Reading a Nanobody Interface, One Swap at a Time

The target is an antibiotic biosynthesis monooxygenase from Paracoccaceae, possibly a single domain of the full protein. Target sequence: MPYVISHFFPAGTAAQYEAAMRAMNGALGRIPEGQIAHVAGPVPGGFQVIAIQESKDSWDRFMTEVFAPLMGRGIKGGFTAPPTELAFEATHFYR

The binder is a nanobody, a single antibody domain that meets its target mainly through three loops, CDR1 to CDR3. Residues are numbered sequentially along each chain, not by an antibody scheme. Starting binder sequence: QVQLQESGGGLVQAGGSLRLSCAASGSTTSINSMGWYRQAPGKQRELVAVIVKKYTKYADSVKGRFTISRDNAKNTVYLQMDSLRPEDTAVYYCNALQLGPVWRLYWGQGTQVTVSS

Modelled complex:
């Protein structure tokens, strides 16, 4: 089952998003292993990021291999406030 | 609020072993990752090991010598450190990432590990 993660970053900016993506993925536009799709953009009050993973398990692996190590050091120029999160298993997925 | 308490640090001879523990207390629901970082004098804090569910990641410098494990019922993470070297000397910090409507990252106060030659 695809697993969807939606993060809202209060006061977040496109520049902060780009810094975070370069730190996590090595470059803008690169889709990490285990991710189906990734969309992001400004919204009222901040910045929204939505990732669709192949599974919840692929998200747990990304958290372990990529995200958690970077959180211990922080990401220079990245988001400065923690996100709010909505996450769920997708029962319907169309291309 | 989550509080993290490390234990198990100390002085050990090169080649020896230590086991670090870090217990999380307080409002511990939804702790997702737990891990160990270390900081030697004059250096930046670096990853040692992290665990999320069944997945683990280690720094290359400790892979094969250190083992991270977690007891979810006790909200405790362990670091078994074998074949210790003088370059492993550092303050070891536990951390935890708590998920929820807003993500929160917590750090312990640190425990000193000193490896003598």
């Amino acid at each position: 089952m695809p697993y969807v993660i939606s993060h809202f970053f209060p006061a977040g900016t496109a520049a902060q998003y780009e810094a975070a993506m370069r730190a996590m993925n090595g470059a803008l536009g690169r889709i990490p292993e285990g991710q189906i799709a990734h969309v992001a953009g400004p919204v009222p009050g901040g910045f929204q990021v939505i990732a669709i993973q192949e599974s919840k398990d692929s998200w747990d692996r990304f958290m372990t291999e990529v995200f958690a190590p970077l959180m211990g050091r922080g990401i220079k120029g990245g988001f400065t406030a923690p996100p709010t999160e909505l996450a769920f298993e997708a029962t319907h997925f169309y291309r | 609020q989550v509080q993290l308490q490390e234990s198990g640090g100390g002085l050990v001879q090169a080649g020896g072993s230590l086991r670090l523990s870090c217990a999380a207390s307080g409002s511990t629901t939804s702790i997702n990752s737990m891990g160990w970082y270390r900081q030697a004098p004059g250096k930046q804090r670096e990853l040692v090991a992290v665990i999320v569910k069944k997945y683990t990641k280690y720094a290359d410098s400790v892979k094969g010598r250190f083992t991270i494990s977690r007891d979810n019922a006790k909200n405790t993470v362990y670091l078994q450190m074998d074949s210790l070297r003088p370059e492993d000397t550092a303050v070891y910090y536990c951390n935890a990432l708590q998920l929820g409507p807003v993500w929160r990252l917590y750090w312990g106060q640190g425990t000193q590990v000193t490896v003598s030659s």

Every structure and every verdict on binding here is computed; nothing has been measured at the bench.

In the starting model, the binder's CDR2 lies along a target helix. Its Y55 hydrogen-bonds to target D57 and packs on D57, D60, R61 and T64, while its K54 forms a salt bridge with D57. V50, V52 and K57 cover neighboring ground at A68, T64, E65 and P69. In CDR3, the binder's W103 is the broadest contact, reaching target H7, W59, M63, F67, P83 and E85, and P101 pairs with E85 backbone to backbone. Framework residues Y37, Q44, L47 and W107 close the edge around P69, G72 and R73. Each trial below is compared with the incumbent, the best design so far, which at first is this starting binder.

Trial 1 is Y55->H, in the middle of CDR2. In silico, Y55->H should not alter affinity for the target, so the incumbent stays. Tyrosine's hydrogen bond to target D57 survives with histidine, as does packing on D60, R61 and T64; only the packing on D57 goes. Elsewhere, the binder's V50 picks up T64 and L105 lets go of M71. Histidine is smaller but still aromatic and polar, which probably explains why it can stand in here.

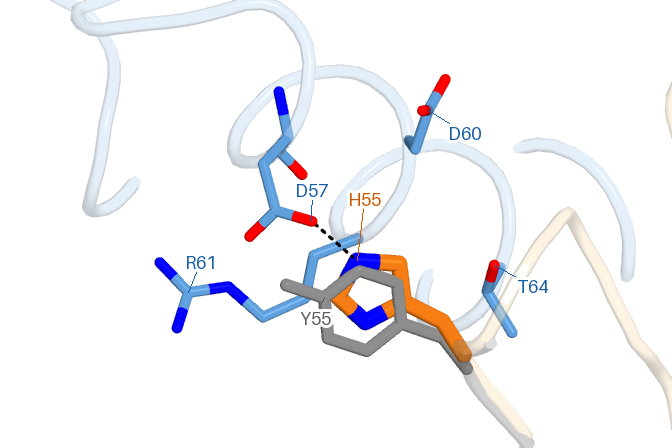
Y55->H in the binder, with the old side chain in gray, the new one in orange and target residues D57, D60, R61 and T64 in blue. Throughout, dashed lines are the polar contacts of just the one model drawn; a bond that most other predictions lack is treated as absent in the text.

Trial 2 is V102->I, in CDR3. For V102->I, predicted binding holds steady versus the incumbent, which is kept. Valine packs on target P82, and isoleucine does the same. The swap adds one carbon to an already greasy side chain, and the model shows no new contact from it, so a flat result is unsurprising.

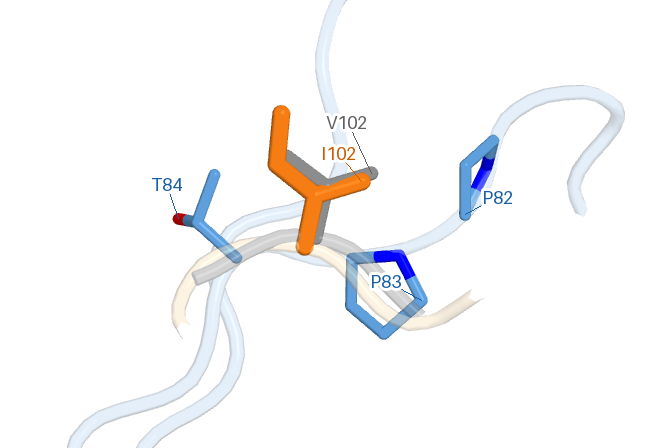
V102->I in the binder, beside target residues P82, P83 and T84.

Trial 3 returns to the middle of CDR2 with Y55->E. The predicted annotation for Y55->E is strongly affinity-reducing, and the incumbent stays. Tyrosine's hydrogen bond to target D57 and its packing along the helix have no dependable replacement, because the model cannot place the glutamate variant with any certainty. A likely reason is charge: glutamate brings a negative group to a spot beside the acidic D57 and D60.

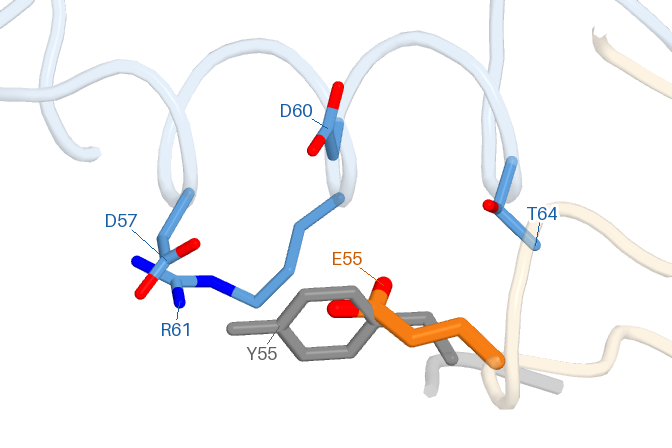
Y55->E in the binder, near target residues D57, D60, R61 and T64.

Trial 4 combines V50->H, Y55->R and K57->L in CDR2 with L97->W in CDR3. If the binder is given all four, it will likely bind the target much worse, so the incumbent stays. Before the change, V50 packs on target A68, Y55 holds D57 and its neighbors, K57 packs on E65 and P69, and L97 lightly grazes M63 and F67. Afterward, no reliable placement emerges, so there are no new contacts to read. The four swaps arrive together, and the loss cannot be pinned on any one of them.

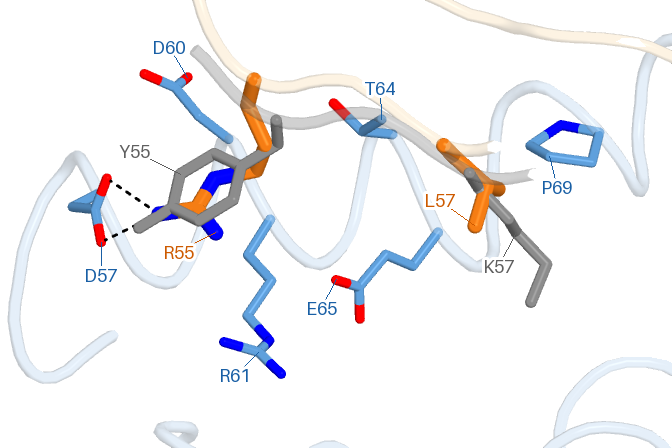
Y55->R and K57->L in the binder, near target residues D57, D60, R61, T64, E65 and P69.

Trial 5 is V102->T, in CDR3. The predicted outcome of V102->T is a gain in binding to the target, and the variant becomes the incumbent. Valine and threonine are close in size, and both pack on target P82. What changes is polarity, since threonine swaps a methyl group for a hydroxyl. The listed contacts are the same before and after, so they don't explain the gain.

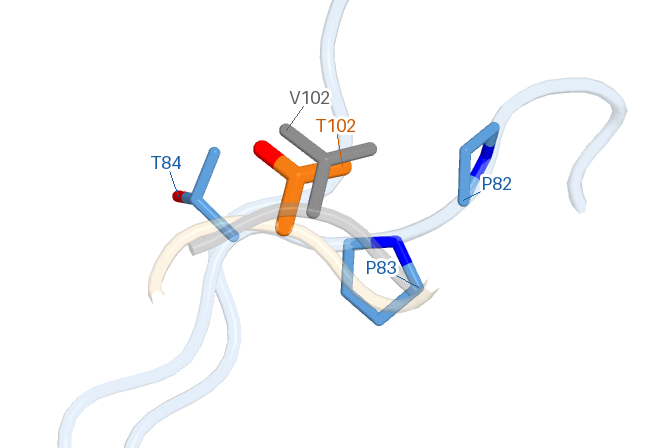
V102->T in the binder, beside target residues P82, P83 and T84.

Trial 6 joins Y55->W in CDR2 with N95->F, P101->L and T102->E in CDR3. In silico, this set should lower affinity for the target, and the incumbent stays. Tryptophan at 55 keeps the packing on target D57, D60, R61 and T64 and hydrogen-bonds to D57, including its backbone. Leucine at 101 keeps the backbone pairing with E85. Phenylalanine at 95 loses asparagine's faint touch on M71, and glutamate at 102 gives up P82 for a light brush with P83 and T84. The weak spots therefore seem to lie in CDR3, though the bundle doesn't isolate them.

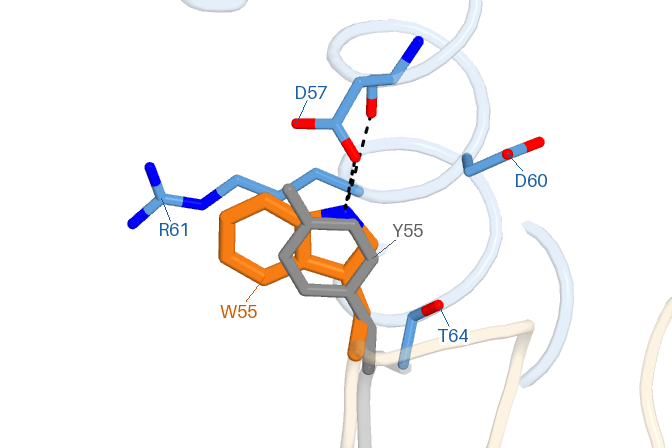
Y55->W in the binder, near target residues D57, D60, R61 and T64.

Trial 7 is L99->T, also in CDR3. For L99->T, predicted binding improves greatly over the incumbent, and the variant takes its place. Leucine only grazes target E85, and so does threonine. Nearby, the binder's T102 shifts its packing from P82 to T84. Perhaps a polar side chain simply suits the neighborhood of a charged glutamate better than a greasy one, but contacts this slight don't account for so large a gain.

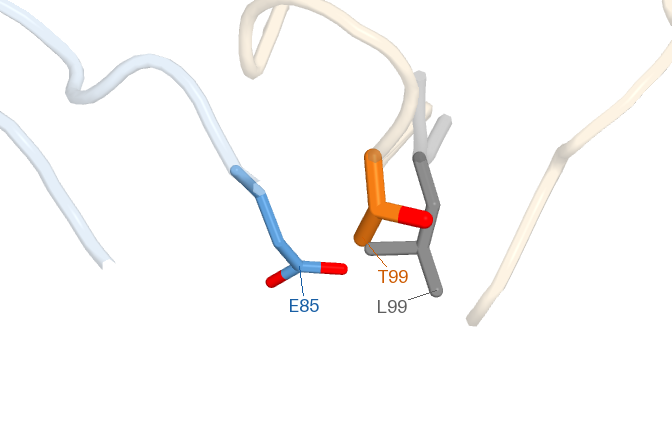
L99->T in the binder, beside target residue E85.

Trial 8 combines K53->Y, K54->H and K57->N in CDR2 with P101->A in CDR3. The predicted annotation for the set is strongly affinity-reducing, and the incumbent stays. In the incumbent, K53 sits near the like-charged target K56, K54 forms a salt bridge with D57, K57 forms one with E65 while packing on T64 and P69, and P101 pairs with the backbone of E85. The variant has no trustworthy placement. Removing three positive charges opposite an acidic stretch may contribute, but the shares of the four swaps are unknown.

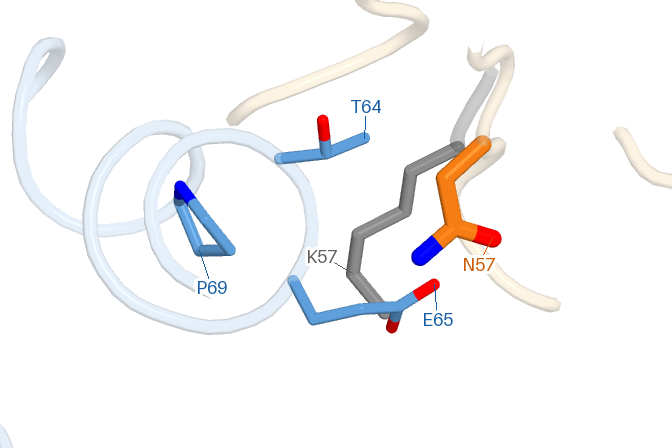
K57->N in the binder, laid onto the earlier design's pose, near target residues T64, E65 and P69.

Trial 9 is S30->G, in CDR1. If the binder is given S30->G, it will likely bind the target no differently, and the incumbent stays. Serine has no steady contact with the target, and neither does glycine. With nothing at the interface to lose, a flat result makes sense.

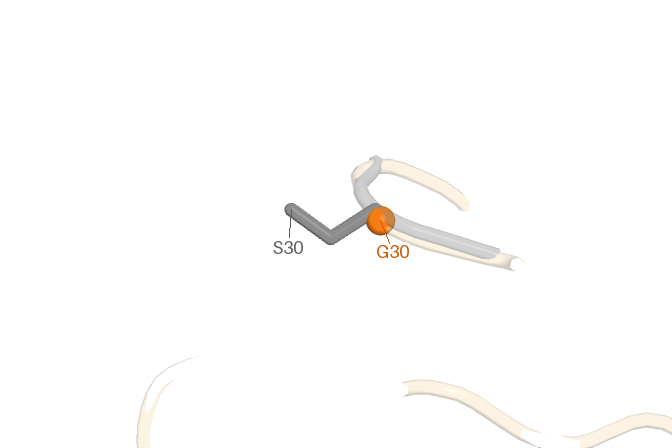
S30->G in the binder, with no target residue close enough to be drawn.

Trial 10 is K57->N alone, in CDR2. The predicted outcome of K57->N is no real change in binding to the target, so the incumbent stays. Lysine's salt bridge with target E65 disappears, along with its packing on E65 and P69. Asparagine keeps packing on T64 and hydrogen-bonds to that residue's backbone. The binder's V50 also gains T64, and T102 gains P82. The new polar contact may offset the lost charge pairing.

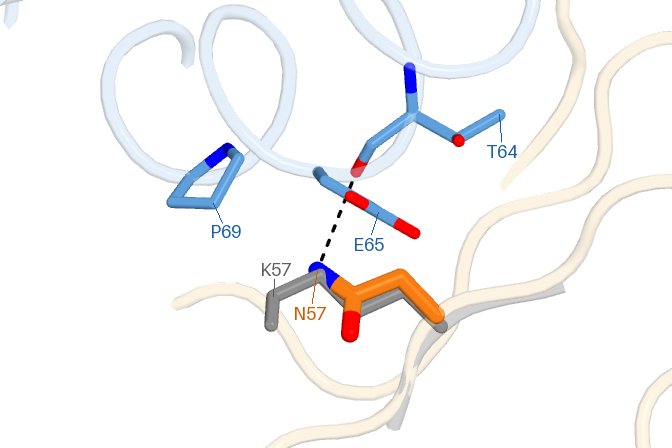
K57->N in the binder, near target residues T64, E65 and P69.

Trial 11 is L97->E, in CDR3. In silico, L97->E should lower affinity for the target, and the incumbent stays. Leucine lightly touches target M63 and F67; glutamate touches only M63. The binder's W103 loses its packing on H7 and M63, and T102 loses T84, while L47 gains A68, V50 gains T64 and the backbone of G100 hydrogen-bonds to E85. A charged group is probably a poor neighbor for the greasy M63 and F67.

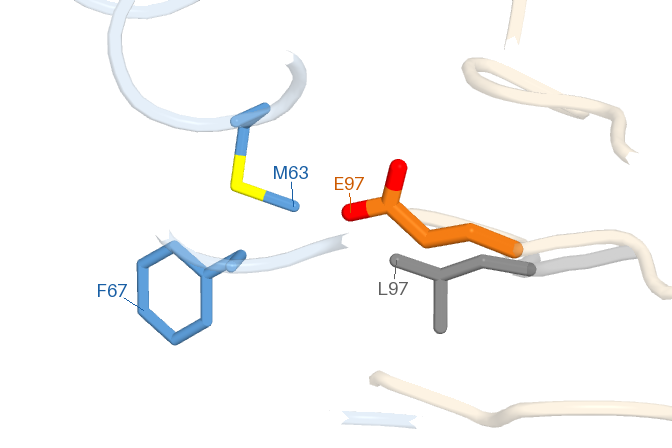
L97->E in the binder, near target residues M63 and F67.

Trial 12 combines N32->S and S33->P in CDR1, Y55->H in CDR2 and N95->S in CDR3. For this set, predicted binding improves over the incumbent, and the variant takes over. Histidine at 55 keeps tyrosine's packing on target D57, D60, R61 and T64 and adds hydrogen bonds to D57, including its backbone. The other three positions have only faint contacts: serine at 32 loses its touch on D60 and M63, proline at 33 trades M71 for M63, and serine at 95 still grazes M71. The binder's V50 gains T64 and T102 gains P82, while R45 and W107 each lose a contact. Histidine's new bonds are a plausible help, but the gain belongs to the set.

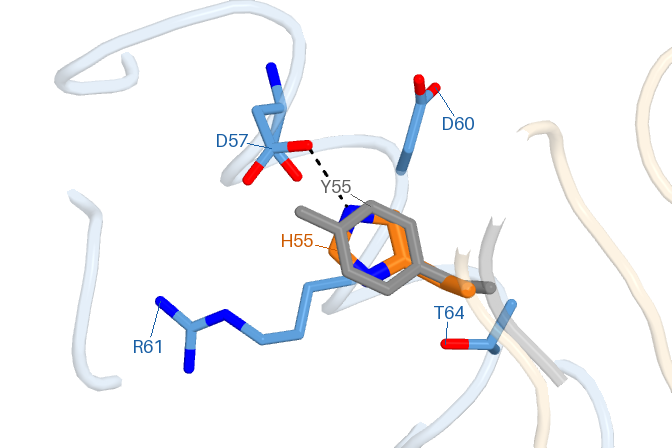
Y55->H in the binder, near target residues D57, D60, R61 and T64.

Trial 13 is W103->I, in CDR3. The predicted annotation for W103->I is affinity-reducing, and the incumbent stays. Tryptophan packs on target H7, M63, F67 and P83 and hydrogen-bonds to E85. Isoleucine keeps H7 and P83 and packs on E85, but loses M63, F67 and that hydrogen bond. The backbone pairing with P83 remains. Isoleucine is probably too small, and lacks the polar group, to do tryptophan's work.

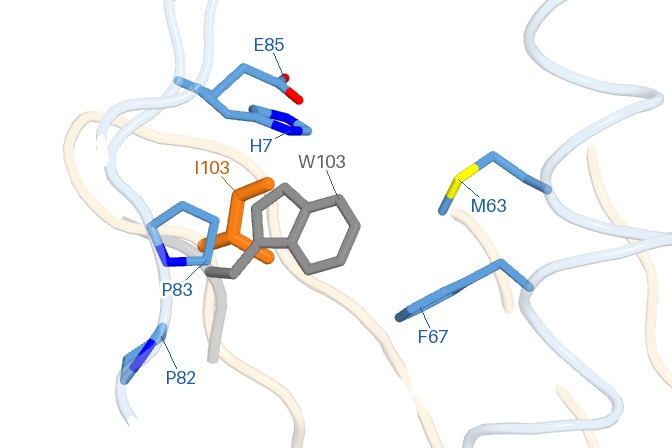
W103->I in the binder, near target residues H7, M63, F67, P82, P83 and E85.

Trial 14 is V52->T, in CDR2. If the binder is given V52->T, it will likely bind the target no differently, so the incumbent stays. Valine packs on target D60 and T64; threonine packs on D60 and hydrogen-bonds to both. Meanwhile, the salt bridges from the binder's K54 to D57 and from K57 to E65 drop out of the model, and W107 gains M71. Gains and losses may roughly cancel.

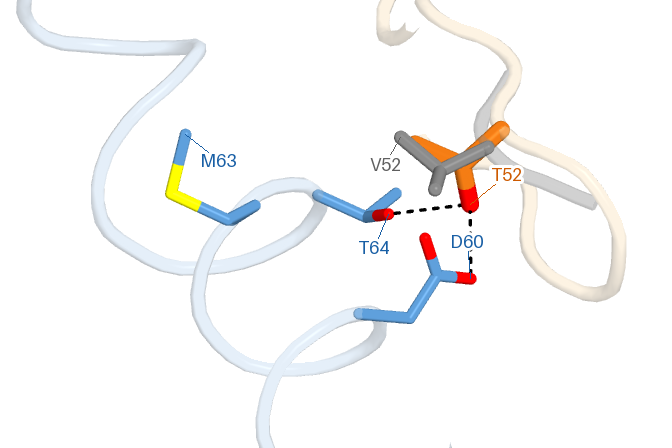
V52->T in the binder, near target residues D60, M63 and T64.

Trial 15 combines T56->M and K57->H in CDR2 with P101->A and L105->P in CDR3. The predicted outcome of the set is a large loss of binding to the target, and the incumbent stays. Methionine at 56 drops threonine's faint touch on target E65. Histidine at 57 keeps T64 and E65 but loses P69 and the salt bridge. Alanine at 101 keeps its backbone pairing with E85, while proline at 105 only grazes M71, where leucine packed. K54's salt bridge with D57 and W103's backbone pairing with P83 also vanish. The losses are spread out, and no single swap can be blamed.

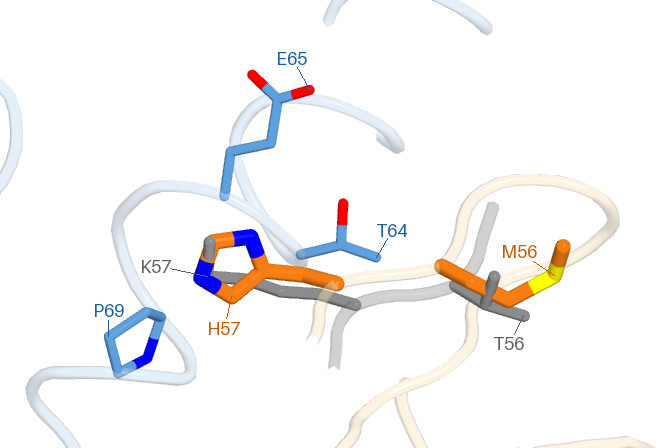
T56->M and K57->H in the binder, near target residues T64, E65 and P69.

Trial 16 is P101->S, in CDR3. In silico, P101->S should not alter affinity for the target, and the incumbent stays. Both residues make the same backbone pairing with target E85. Around it, the backbone of G100 adds a hydrogen bond to E85, T102 hydrogen-bonds to T84 but leaves P82, and W103 packs on E85. Since position 101 works through its backbone, its side chain probably matters less.

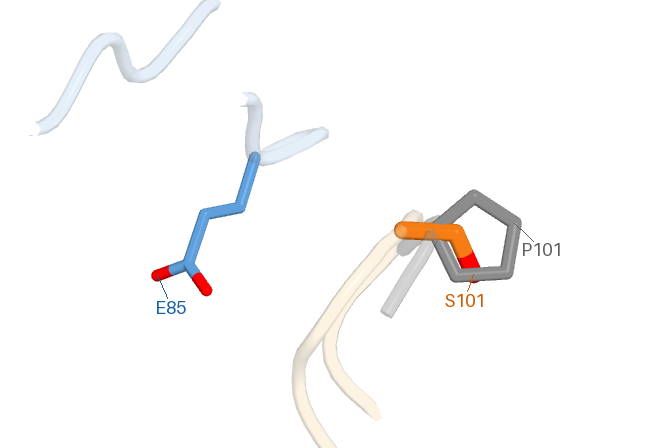
P101->S in the binder, beside target residue E85.

Trial 17 combines V50->I in CDR2 with T99->Q, P101->Y and W103->L in CDR3. For this set, predicted binding deteriorates badly versus the incumbent, which stays. Several contacts grow: isoleucine at 50 adds target P69, glutamine at 99 packs on M63, and tyrosine at 101 packs on T84 while keeping the backbone pairing with E85. Leucine at 103, however, loses tryptophan's packing on H7 and M63 and its hydrogen bond to E85. That loss is a reasonable suspect, though the bundle leaves it unproven.

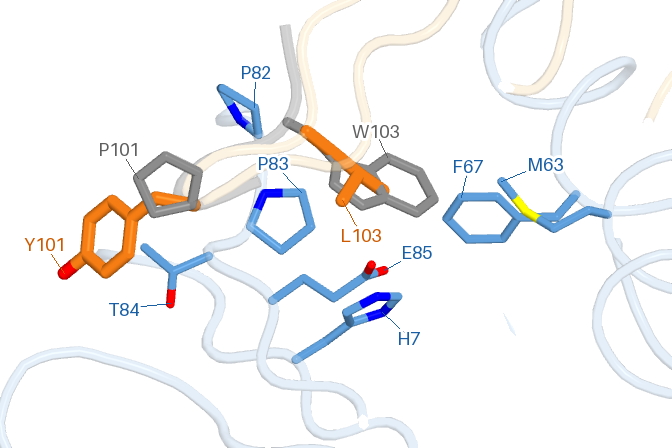
P101->Y and W103->L in the binder, near target residues H7, M63, F67, P82, P83, T84 and E85.

The overall best is therefore the incumbent from trial 12, carrying N32->S, S33->P, Y55->H, N95->S, L99->T and V102->T. It is predicted to bind far better than the starting binder. Final binder sequence: QVQLQESGGGLVQAGGSLRLSCAASGSTTSISPMGWYRQAPGKQRELVAVIVKKHTKYADSVKGRFTISRDNAKNTVYLQMDSLRPEDTAVYYCSALQTGPTWRLYWGQGTQVTVSS

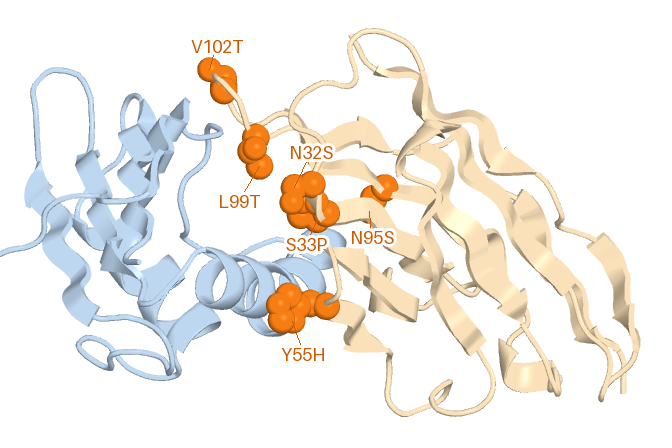
The whole final complex, with the target in pale blue, the binder in pale orange and the side chains that differ from the start as orange spheres.

What does this target want from a binder? The predictions favor a large aromatic at 103 that can also hydrogen-bond, filling the space between target H7, M63, F67 and P83 while reaching E85; isoleucine alone costs binding there. At 55, facing D57 and D60, they favor a neutral, polar aromatic. Tyrosine and histidine both serve, glutamate does badly, and arginine and tryptophan were seen only in losing sets.

Small, polar threonine is favored at 102 and 99, beside P82, T84 and E85, although the contacts don't show why. At 97, near M63 and F67, the greasy leucine is preferred to a negative charge. Position 101 matters mainly for its backbone pairing with E85, and serine does as well as proline. Position 57 tolerates asparagine, and 52 accepts valine or threonine. The lysine at 54 suits acidic D57, yet its salt bridge can vanish from the model without a predicted penalty, so its weight is uncertain.

Above all, the predictions advise against acidic side chains at 55 and 97, and against shrinking the tryptophan at 103. Sets that change several contact residues at once mostly fare poorly here, and they leave the cause unclear.